# A nanobody on the side of a four-helix bundle

The surface this nanobody covers belongs to a bacterial four-helix bundle protein. It spans two helical stretches and the loop leading into the second, mixing hydrophobic side chains with acidic ones and exposed backbone.

Target sequence: MGNGEWAVGGDRPHERLDAWQQGTLLVKAIYGLSAGFPAEERFGLTQQMRRAAVSIPSNLAEGSARNGAREYAHFISVARGSLAELTTQIQIARMLGHLDDTTEILTLTDHVGRLLTGLHRKWSAQ

Starting nanobody: QVQLVESGGGLVQAGGSLRLSCAASGSGVTPISSGWYRQAPGKQRELVAVIRIVGPPEYADSVEGRSTISSDNAKNTVYLQLSSLKPEDTAVYYCNASVLGGSSGGKAEEYWGQGTQVTVSS

Backbone model:
């Protein structure tokens, strides 16, 4: 299991990564939060946030399946970009009144961010 | 709507072990922390253990070294393993979770289970 407390996935190498595990928990949280957004956002902010969130663990899985540390580091960098996009979208949702407390979800994005940065640093040094 | 259901309680001899389970139901929910509290007759409810999505698990001093909290997020279930049980562990054990969902505007909402009795005989 990931950090031994909150785990998802199975035995594949990317599924043991703390970043991938926390990324999938972030996806679950974003789907739950955005389910409460107004219907007008269904194909706007809701869709955009869900796409950005899903991109994070998806890029980690794709990068881990590729050859070479440089290519993996690139996919990790793409995941970091998607996290930055998502973080901005969370703040926009708050500004629009779709969320009125972002403390917990931003704590999770910060945590995923630290994990992605550490992972990127590791594979950029190879 | 989130519902927490505890199981695994019962009568155990001192020195024995139990595994408590807490299953969370509901779609679109993400527990950000889950924990176990206990309440003996005439006492206040006290924390036993908590597991958080971010950060390490925490344990009350009274169970540190003989308890393990863990989660299975695929099953939305949190477990508390208690070993070296003592008569003073006798209490009703309650599962607690803070859960993110869409209807709360982003605020985590707290839920409690019905409780499961643990009785440790000497």
């Amino acid at each position: 299991m990931g950090n031994g407390e909150w785990a998802v996935g199975g035995d594949r190498p990317h599924e043991r990564l703390d970043a991938w595990q926390q990324g999938t928990l972030l996806v679950k949280a974003i789907y739950g939060l955005s389910a409460g957004f107004p219907a007008e956002e269904r194909f706007g902010l809701t869709q955009q946030m869900r796409r950005a969130a899903v991109s994070i663990p998806s890029n980690l899985a794709e990068g881990s399946a590729r050859n070479g540390a440089r290519e993996y580091a690139h996919f990790i960098s793409v995941a970091r970009g998607s996290l930055a996009e998502l973080t901005t979208q969370i703040q926009i949702a708050r500004m629009l009144g779709h969320l009125d407390d972002t403390t917990e979800i931003l704590t999770l994005t910060d945590h995923v961010g630290r994990l992605l940065t550490g992972l990127h640093r590791k594979w950029s040094a190879q | 709507q989130v519902q927490l259901v505890e199981s695994g309680g019962g009568l155990v001899q001192a020195g024995g072990s139990l595994r408590l389970s807490c299953a969370a139901s509901g779609s679109g929910v993400t527990p950000i922390s889950s924990g176990w509290y206990r309440q003996a007759p005439g006492k206040q409810r006290e924390l036993v253990a908590v597991i958080r999505i971010v950060g390490p698990p925490e344990y009350a001093d009274s169970v540190e070294g003989r308890s393990t909290i863990s989660s299975d997020n695929a099953k939305n279930t949190v477990y508390l393993q208690l070993s070296s049980l003592k008569p003073e562990d006798t209490a009703v054990y309650y599962c607690n979770a803070s859960v993110l969902g869409g209807s709360s505007g982003g605020k985590a909402e707290e839920y409690w289970g019905q409780g499961t009795q643990v009785t440790v005989s000497s």

Numbering runs sequentially along each chain, without an antibody numbering scheme. The structures and binding effects described here are inferred by computation, not observed.

Initially, CDR1 meets the target's K28, A29 and E104, while CDR2 covers its Q22, L25, L108 and H111. CDR3 touches the target's E104 and forms backbone hydrogen bonds with G32, D100 and D101. Each step makes several substitutions in the nanobody and is compared with the working design, the best one so far.

## CDR2 and CDR3 across the helices

The first step, S33A/V54L/S104I/G105Y, is predicted to destabilize the complex severely, leaving no reliable binding pose. Beforehand, the nanobody's V54 rests against target L108 and H111, and its G105 bonds to the backbone of target D100 and D101. S33 and S104 make no lasting contact. Bulkier replacements may fit poorly, but no single substitution can be blamed.

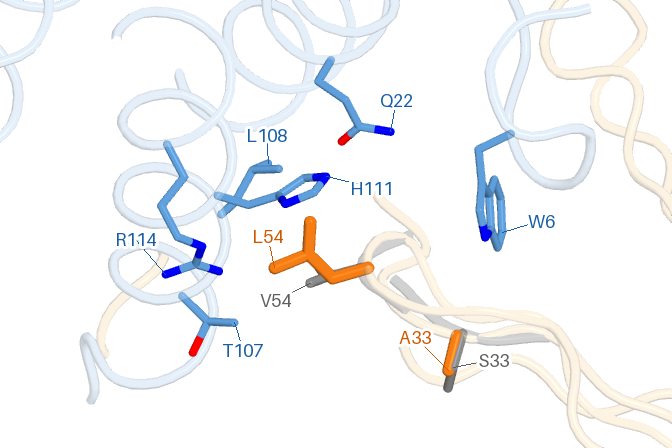
V54L and S33A overlaid on the earlier pose near target L108 and H111, with old side chains gray, new ones orange and target residues blue. Each close-up shows one of several predicted models, with close polar atoms joined by dashes; the discussion ignores those that don't recur across predictions.

With I53P/L100G, the prediction is again a much less stable complex of uncertain geometry. The nanobody's I53 lies against target L25 and L108 and hydrogen-bonds to Q22 through its backbone. Proline has no amide hydrogen to donate, and glycine removes the leucine side chain that meets target E104. Either could be costly.

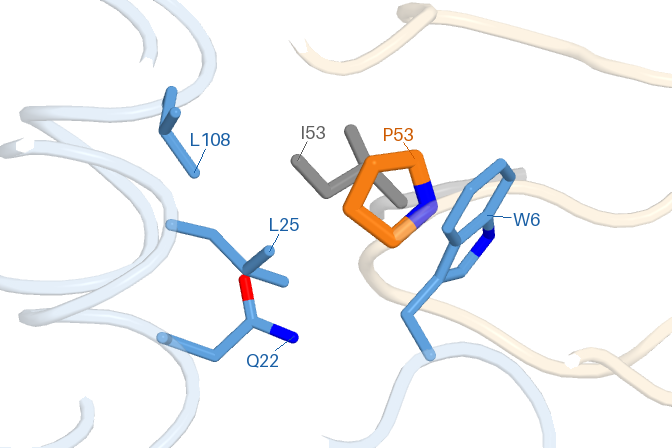
I53P overlaid on the earlier pose, with target Q22, L25 and L108.

G55F/G102Y leaves predicted stability essentially unchanged and is not kept. F55, like the glycine before it, finds no lasting partner. Y102 trades a backbone bond with target G32 for contact with L33 and G36, plus a hydrogen bond to the G36 backbone. The nanobody's A108 gains contact with target E104 while its T30 loses a bond to target A29, so gains and losses may cancel.

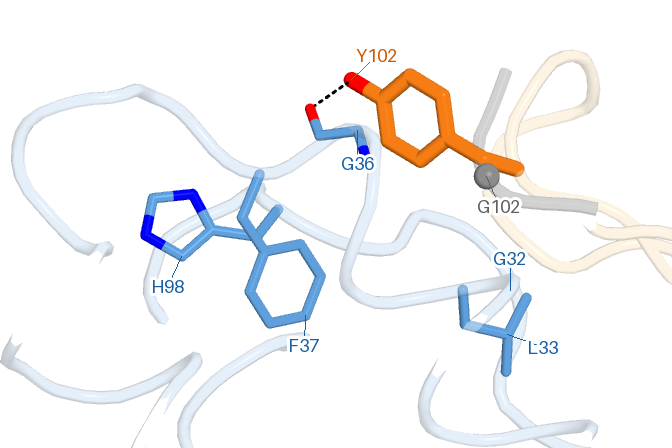
G102Y beside target G32, L33 and G36.

G102K/G106S is predicted to destabilize the complex sharply, and its pose is unresolved. The original G102 bonds to target G32, and G106 skims target L33, L99 and D101. Since position 102 has just accommodated tyrosine, size alone there is an unlikely explanation. Lysine's charge or the loss of glycine at 106 could be responsible.

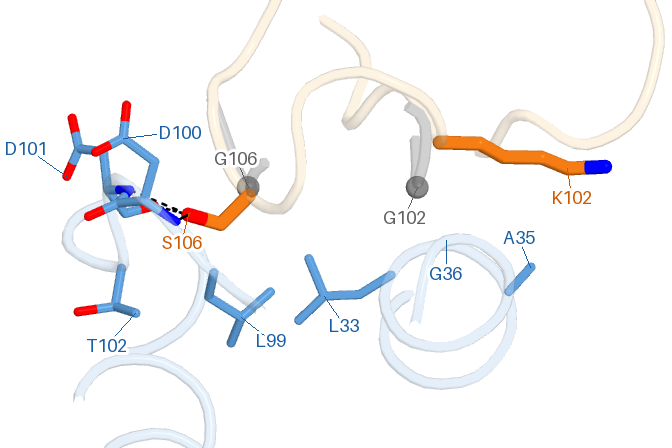
G106S and G102K near target L33, A35, L99 and D101.

## The patch around target L25 and H111

I53S/P57K is predicted to stabilize the complex and becomes the working design. The contacts do not explain why. S53 only brushes target Q22, L25, L108 and H111, giving up isoleucine's closer fit, and position 57 has no lasting contact before or after. The nanobody's T30 also loses its bond to the backbone of target A29.

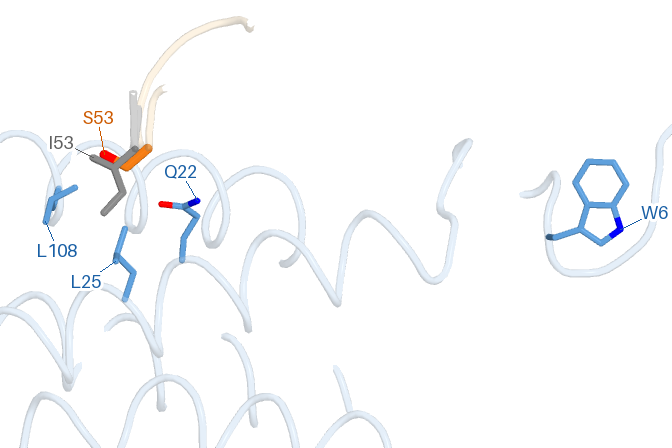
I53S with target Q22, L25 and L108.

Next comes V54Y/G106R, with a large predicted destabilization and no dependable pose. In the working design, V54 sits against target T107 and H111, and G106 grazes target L33 and the L99–D101 stretch. Arginine might seem a natural partner for the aspartates there, but either enlarged side chain may lack room.

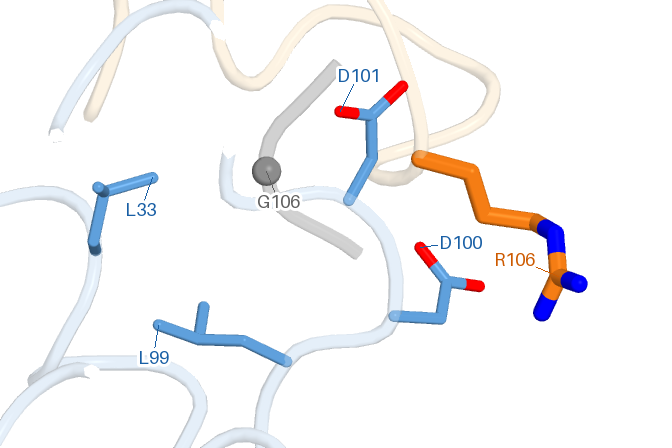
G106R overlaid on the earlier pose, beside target L33, L99, D100 and D101.

V29S/L100R is also expected to destabilize the complex greatly, to the point that the nanobody cannot be placed reliably. Its V29 makes only glancing contact with target K28, whereas its L100 leans on target E104. Leucine can use the nonpolar stem of a glutamate, so swapping it for an opposite charge need not help.

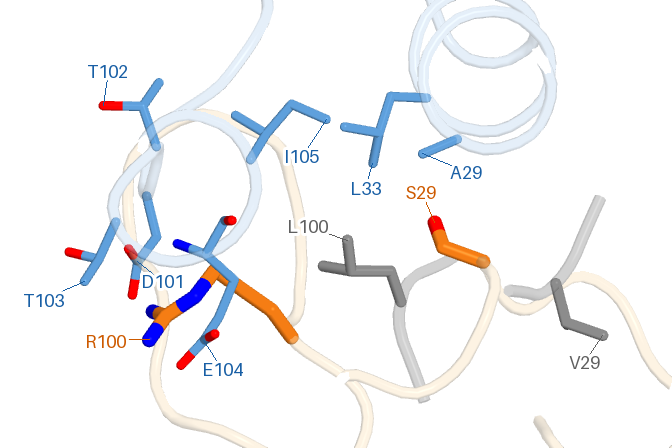
L100R and V29S overlaid on the earlier pose, with target A29, L33 and E104.

## CDR3 and the loop around target D100

The step P31I/V54T/K57P/G105R stabilizes the modelled complex and is carried forward, restoring the original proline at 57. R105 keeps glycine's backbone bonds with target D100 and D101. Its long, charged side chain also lies along D100, forms a salt bridge with it and hydrogen-bonds to the backbone of target G97.

Meanwhile, I31 comes into light contact with target L25, and T54 retains H111 but not T107. Arginine is the most plausible contributor, although the pose shifts and the substitutions share the credit.

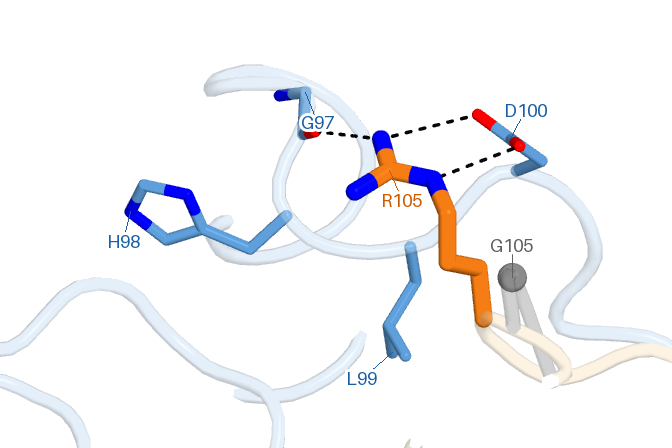
G105R with target G97, H98, L99 and D100.

G101T/G102P brings further predicted stabilization and joins the working design. T101 grazes target G32 and L33, much as glycine does. P102 gives up the backbone bond with target G32 and nestles against A35. Replacing two flexible glycines may help hold CDR3 in shape.

Elsewhere, the nanobody's L100 reaches target L33 and its V29 backbone bonds to target K28. Its N76 loses a bond to K28, and its T30 loses contact with target L25.

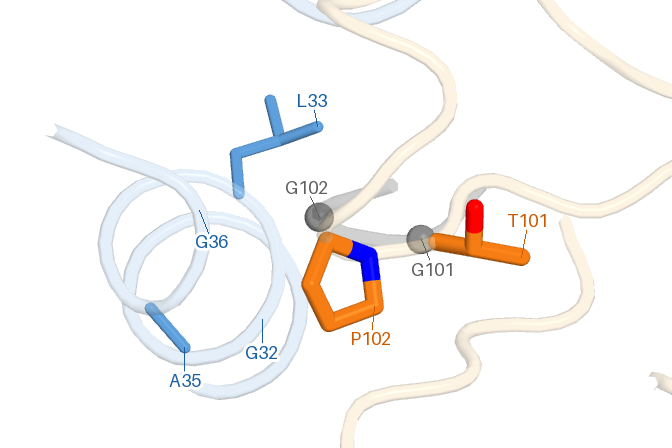
G102P and G101T beside target G32, L33, A35 and G36.

Reverting two positions with P102G/R105G is predicted to destabilize the complex. The backbone bond with target G32 returns, and the nanobody's R52 gains one to target W6. However, the A35 contact, the D100 salt bridge and the G97 bond all disappear, and the nanobody's L100 leaves target L33. This supports the proline and arginine as a pair without separating their contributions.

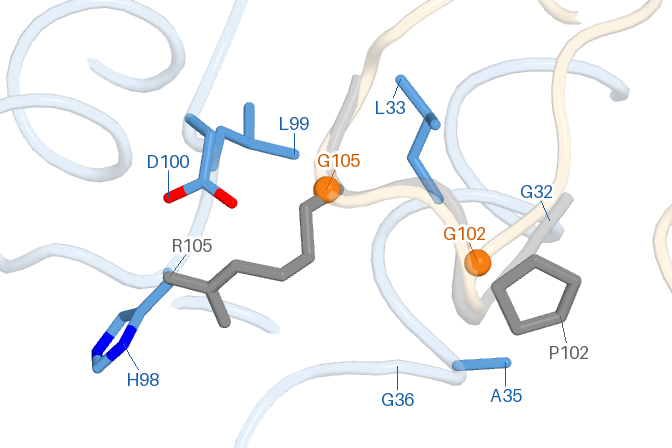
R105G and P102G with target G32, A35, H98 and D100.

## CDR1 and CDR3 around target L33 and E104

I32P/T101A lowers the predicted stability of the complex. P32 still meets target E104, while A101 brushes target L33 but no longer G32. The nanobody's V29 loses its bond to target K28, and its L100 loses L33. New contacts, T30 with target L25 and the S53 backbone with target H111, apparently fail to compensate.

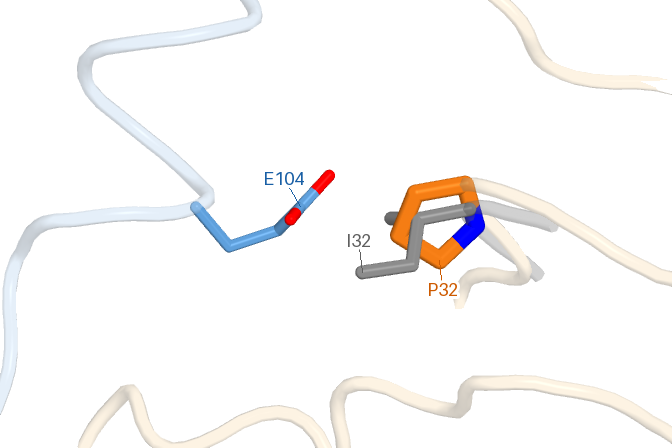
I32P beside target E104.

For I31Q/G106L, the computed result is heavy destabilization without a trustworthy pose. Both original residues touch the target lightly: I31 at L25, and G106 at L33, L99, D101 and E104. A glycine with few contacts can still matter if it permits a close approach or an unusual backbone bend.

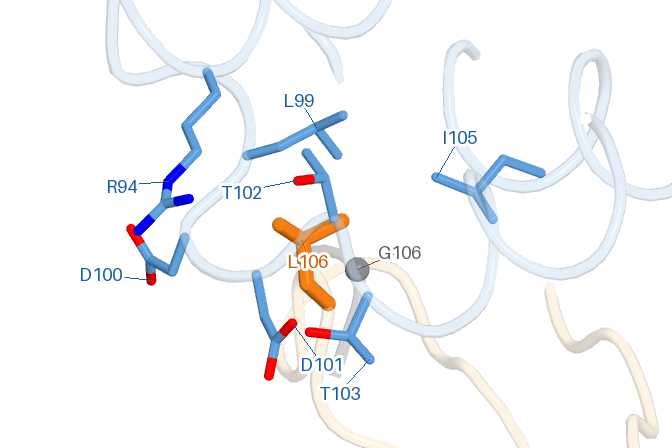
G106L overlaid on the earlier pose, near target L99, D100, D101 and I105.

R105H/G106A is predicted to destabilize the complex markedly. H105 keeps the backbone bonds and still lies against target D100, but the shorter, mostly neutral histidine loses the salt bridge and the G97 bond. A106 presses against target L33, while the nanobody's L100 loses both L33 and E104, suggesting that even a methyl group may displace it. The nanobody's T30 and N76 gain contacts with target K28.

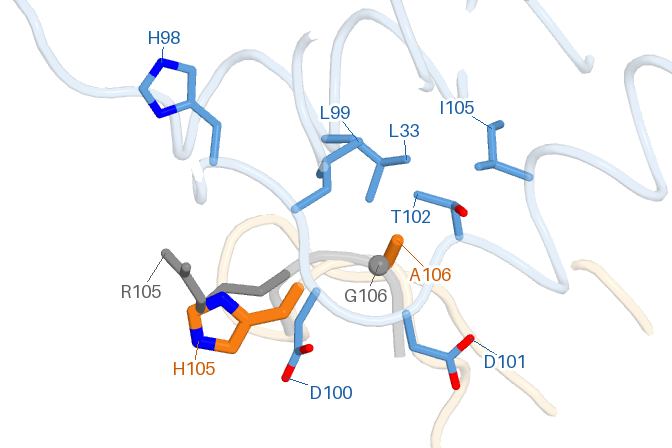
R105H and G106A with target L33, L99, D100 and D101.

V29I/I32M/S53V/T101S makes no appreciable difference to predicted stability, so the working design stands. I29 keeps the backbone bond to target K28, M32 keeps contact with E104, and S101 still skims G32 and L33. V53 exchanges the backbone bond that S53 now makes to target Q22 for contact with L25, and the nanobody's N76 regains K28. These modest changes seem tolerated together.

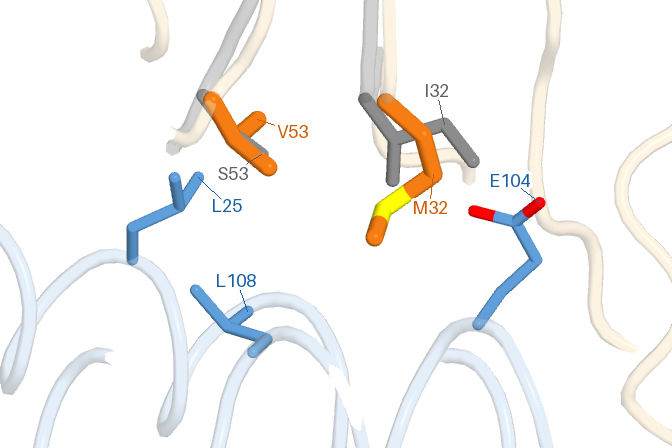
S53V and I32M with target L25, E104 and L108.

A less stable complex is predicted for L100M/R105S. M100 holds target L33 but lets go of E104. S105 preserves the backbone bonds and touches target L99 and D100, yet cannot supply arginine's salt bridge and loses the G97 bond. Those losses seem to outweigh a renewed bond between the nanobody's N76 and target K28.

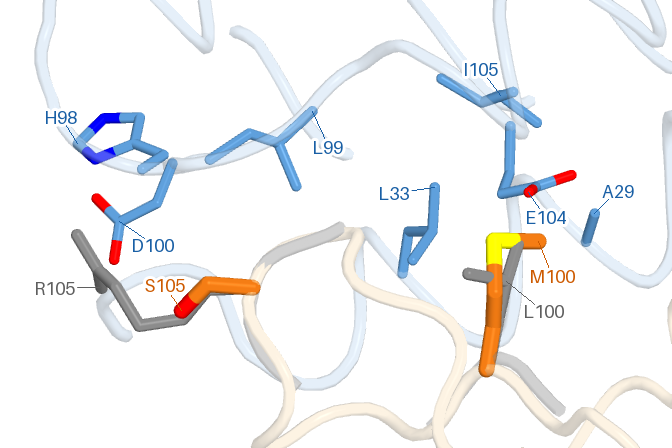
R105S and L100M with target L33, L99, D100 and E104.

## The target helix from E104 to H111

S53L/T54V/L100F/G106D is expected to destabilize the complex drastically, and no credible pose emerges. It alters the residues that meet target Q22, H111, L33 and E104, and puts an aspartate near target D101 and E104. Charge repulsion or crowding is plausible, though the cause cannot be isolated.

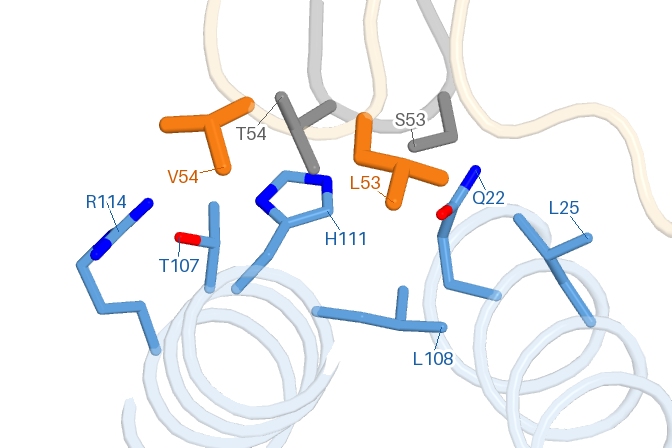
S53L and T54V with target Q22, L25, L108 and H111.

I32V/L100F produces a large predicted destabilization. F100 actually touches more of the target, adding A29 and I105 to L33 and E104. But the shorter V32 leaves target E104 and only grazes W6, and the nanobody's V29 loses its bond to target K28. The aromatic ring may gain its contacts at CDR1's expense.

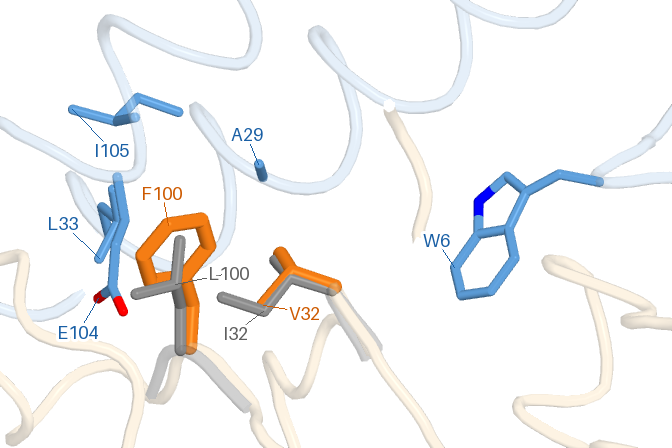
L100F and I32V with target W6, A29, L33, E104 and I105.

I32Y/T54Q, too, is predicted to destabilize the complex. Y32 extends beyond target E104 to T107 and L108, and Q54 keeps contact with H111. However, the nanobody's L100 loses target E104, perhaps because the tyrosine competes for the same space.

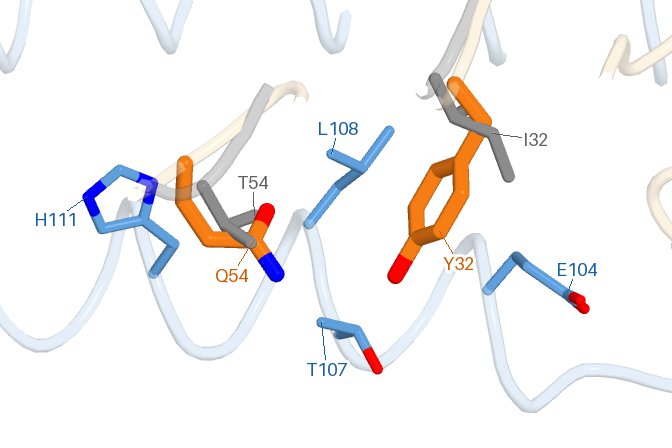
I32Y and T54Q with target E104, T107, L108 and H111.

## What the surface asks of a binder

The best design overall is the working design reached with G101T/G102P. It differs from the start by P31I/I53S/V54T/G101T/G102P/G105R and is predicted to form a far more stable complex, with a confidently modelled interface.

Final nanobody: QVQLVESGGGLVQAGGSLRLSCAASGSGVTIISSGWYRQAPGKQRELVAVIRSTGPPEYADSVEGRSTISSDNAKNTVYLQLSSLKPEDTAVYYCNASVLTPSSRGKAEEYWGQGTQVTVSS

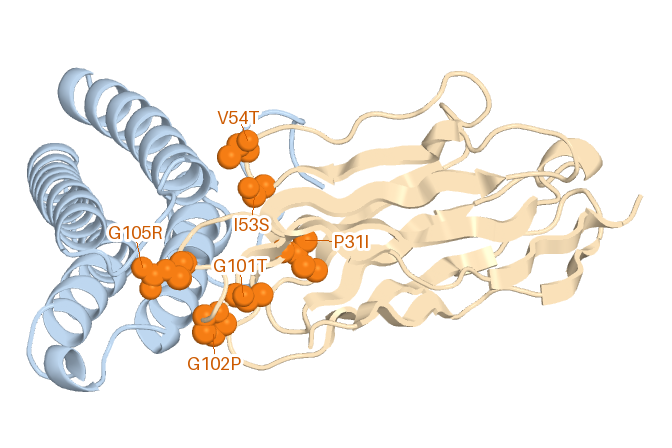
The whole final complex, with the target pale blue, the nanobody pale orange and side chains that differ from the start as orange spheres.

In CDR3, the predictions favor arginine at 105, pairing with the target's D100–D101 backbone while its side chain engages D100 and G97. They favor proline at 102 against target A35, alongside threonine or perhaps serine at 101, and leucine at 100 spanning target L33 and E104.

In CDR1, a medium-sized hydrophobic residue at 32, isoleucine or methionine, suits target E104, while the backbone at 29 bonds to target K28 and T30 rests on target A29. CDR2 does well with small side chains: serine or valine at 53 near target Q22 and L25, and threonine at 54 against H111. Framework N73 adds contact with target L25 and K28.

The predictions argue against replacing the nanobody's G106 or L100, dropping its R105, or putting bulky residues at 54. Every such variant fares worse, although each carries other substitutions too. On this surface, they favor a snug fit that preserves neighboring contacts over larger side chains that simply touch more of the target.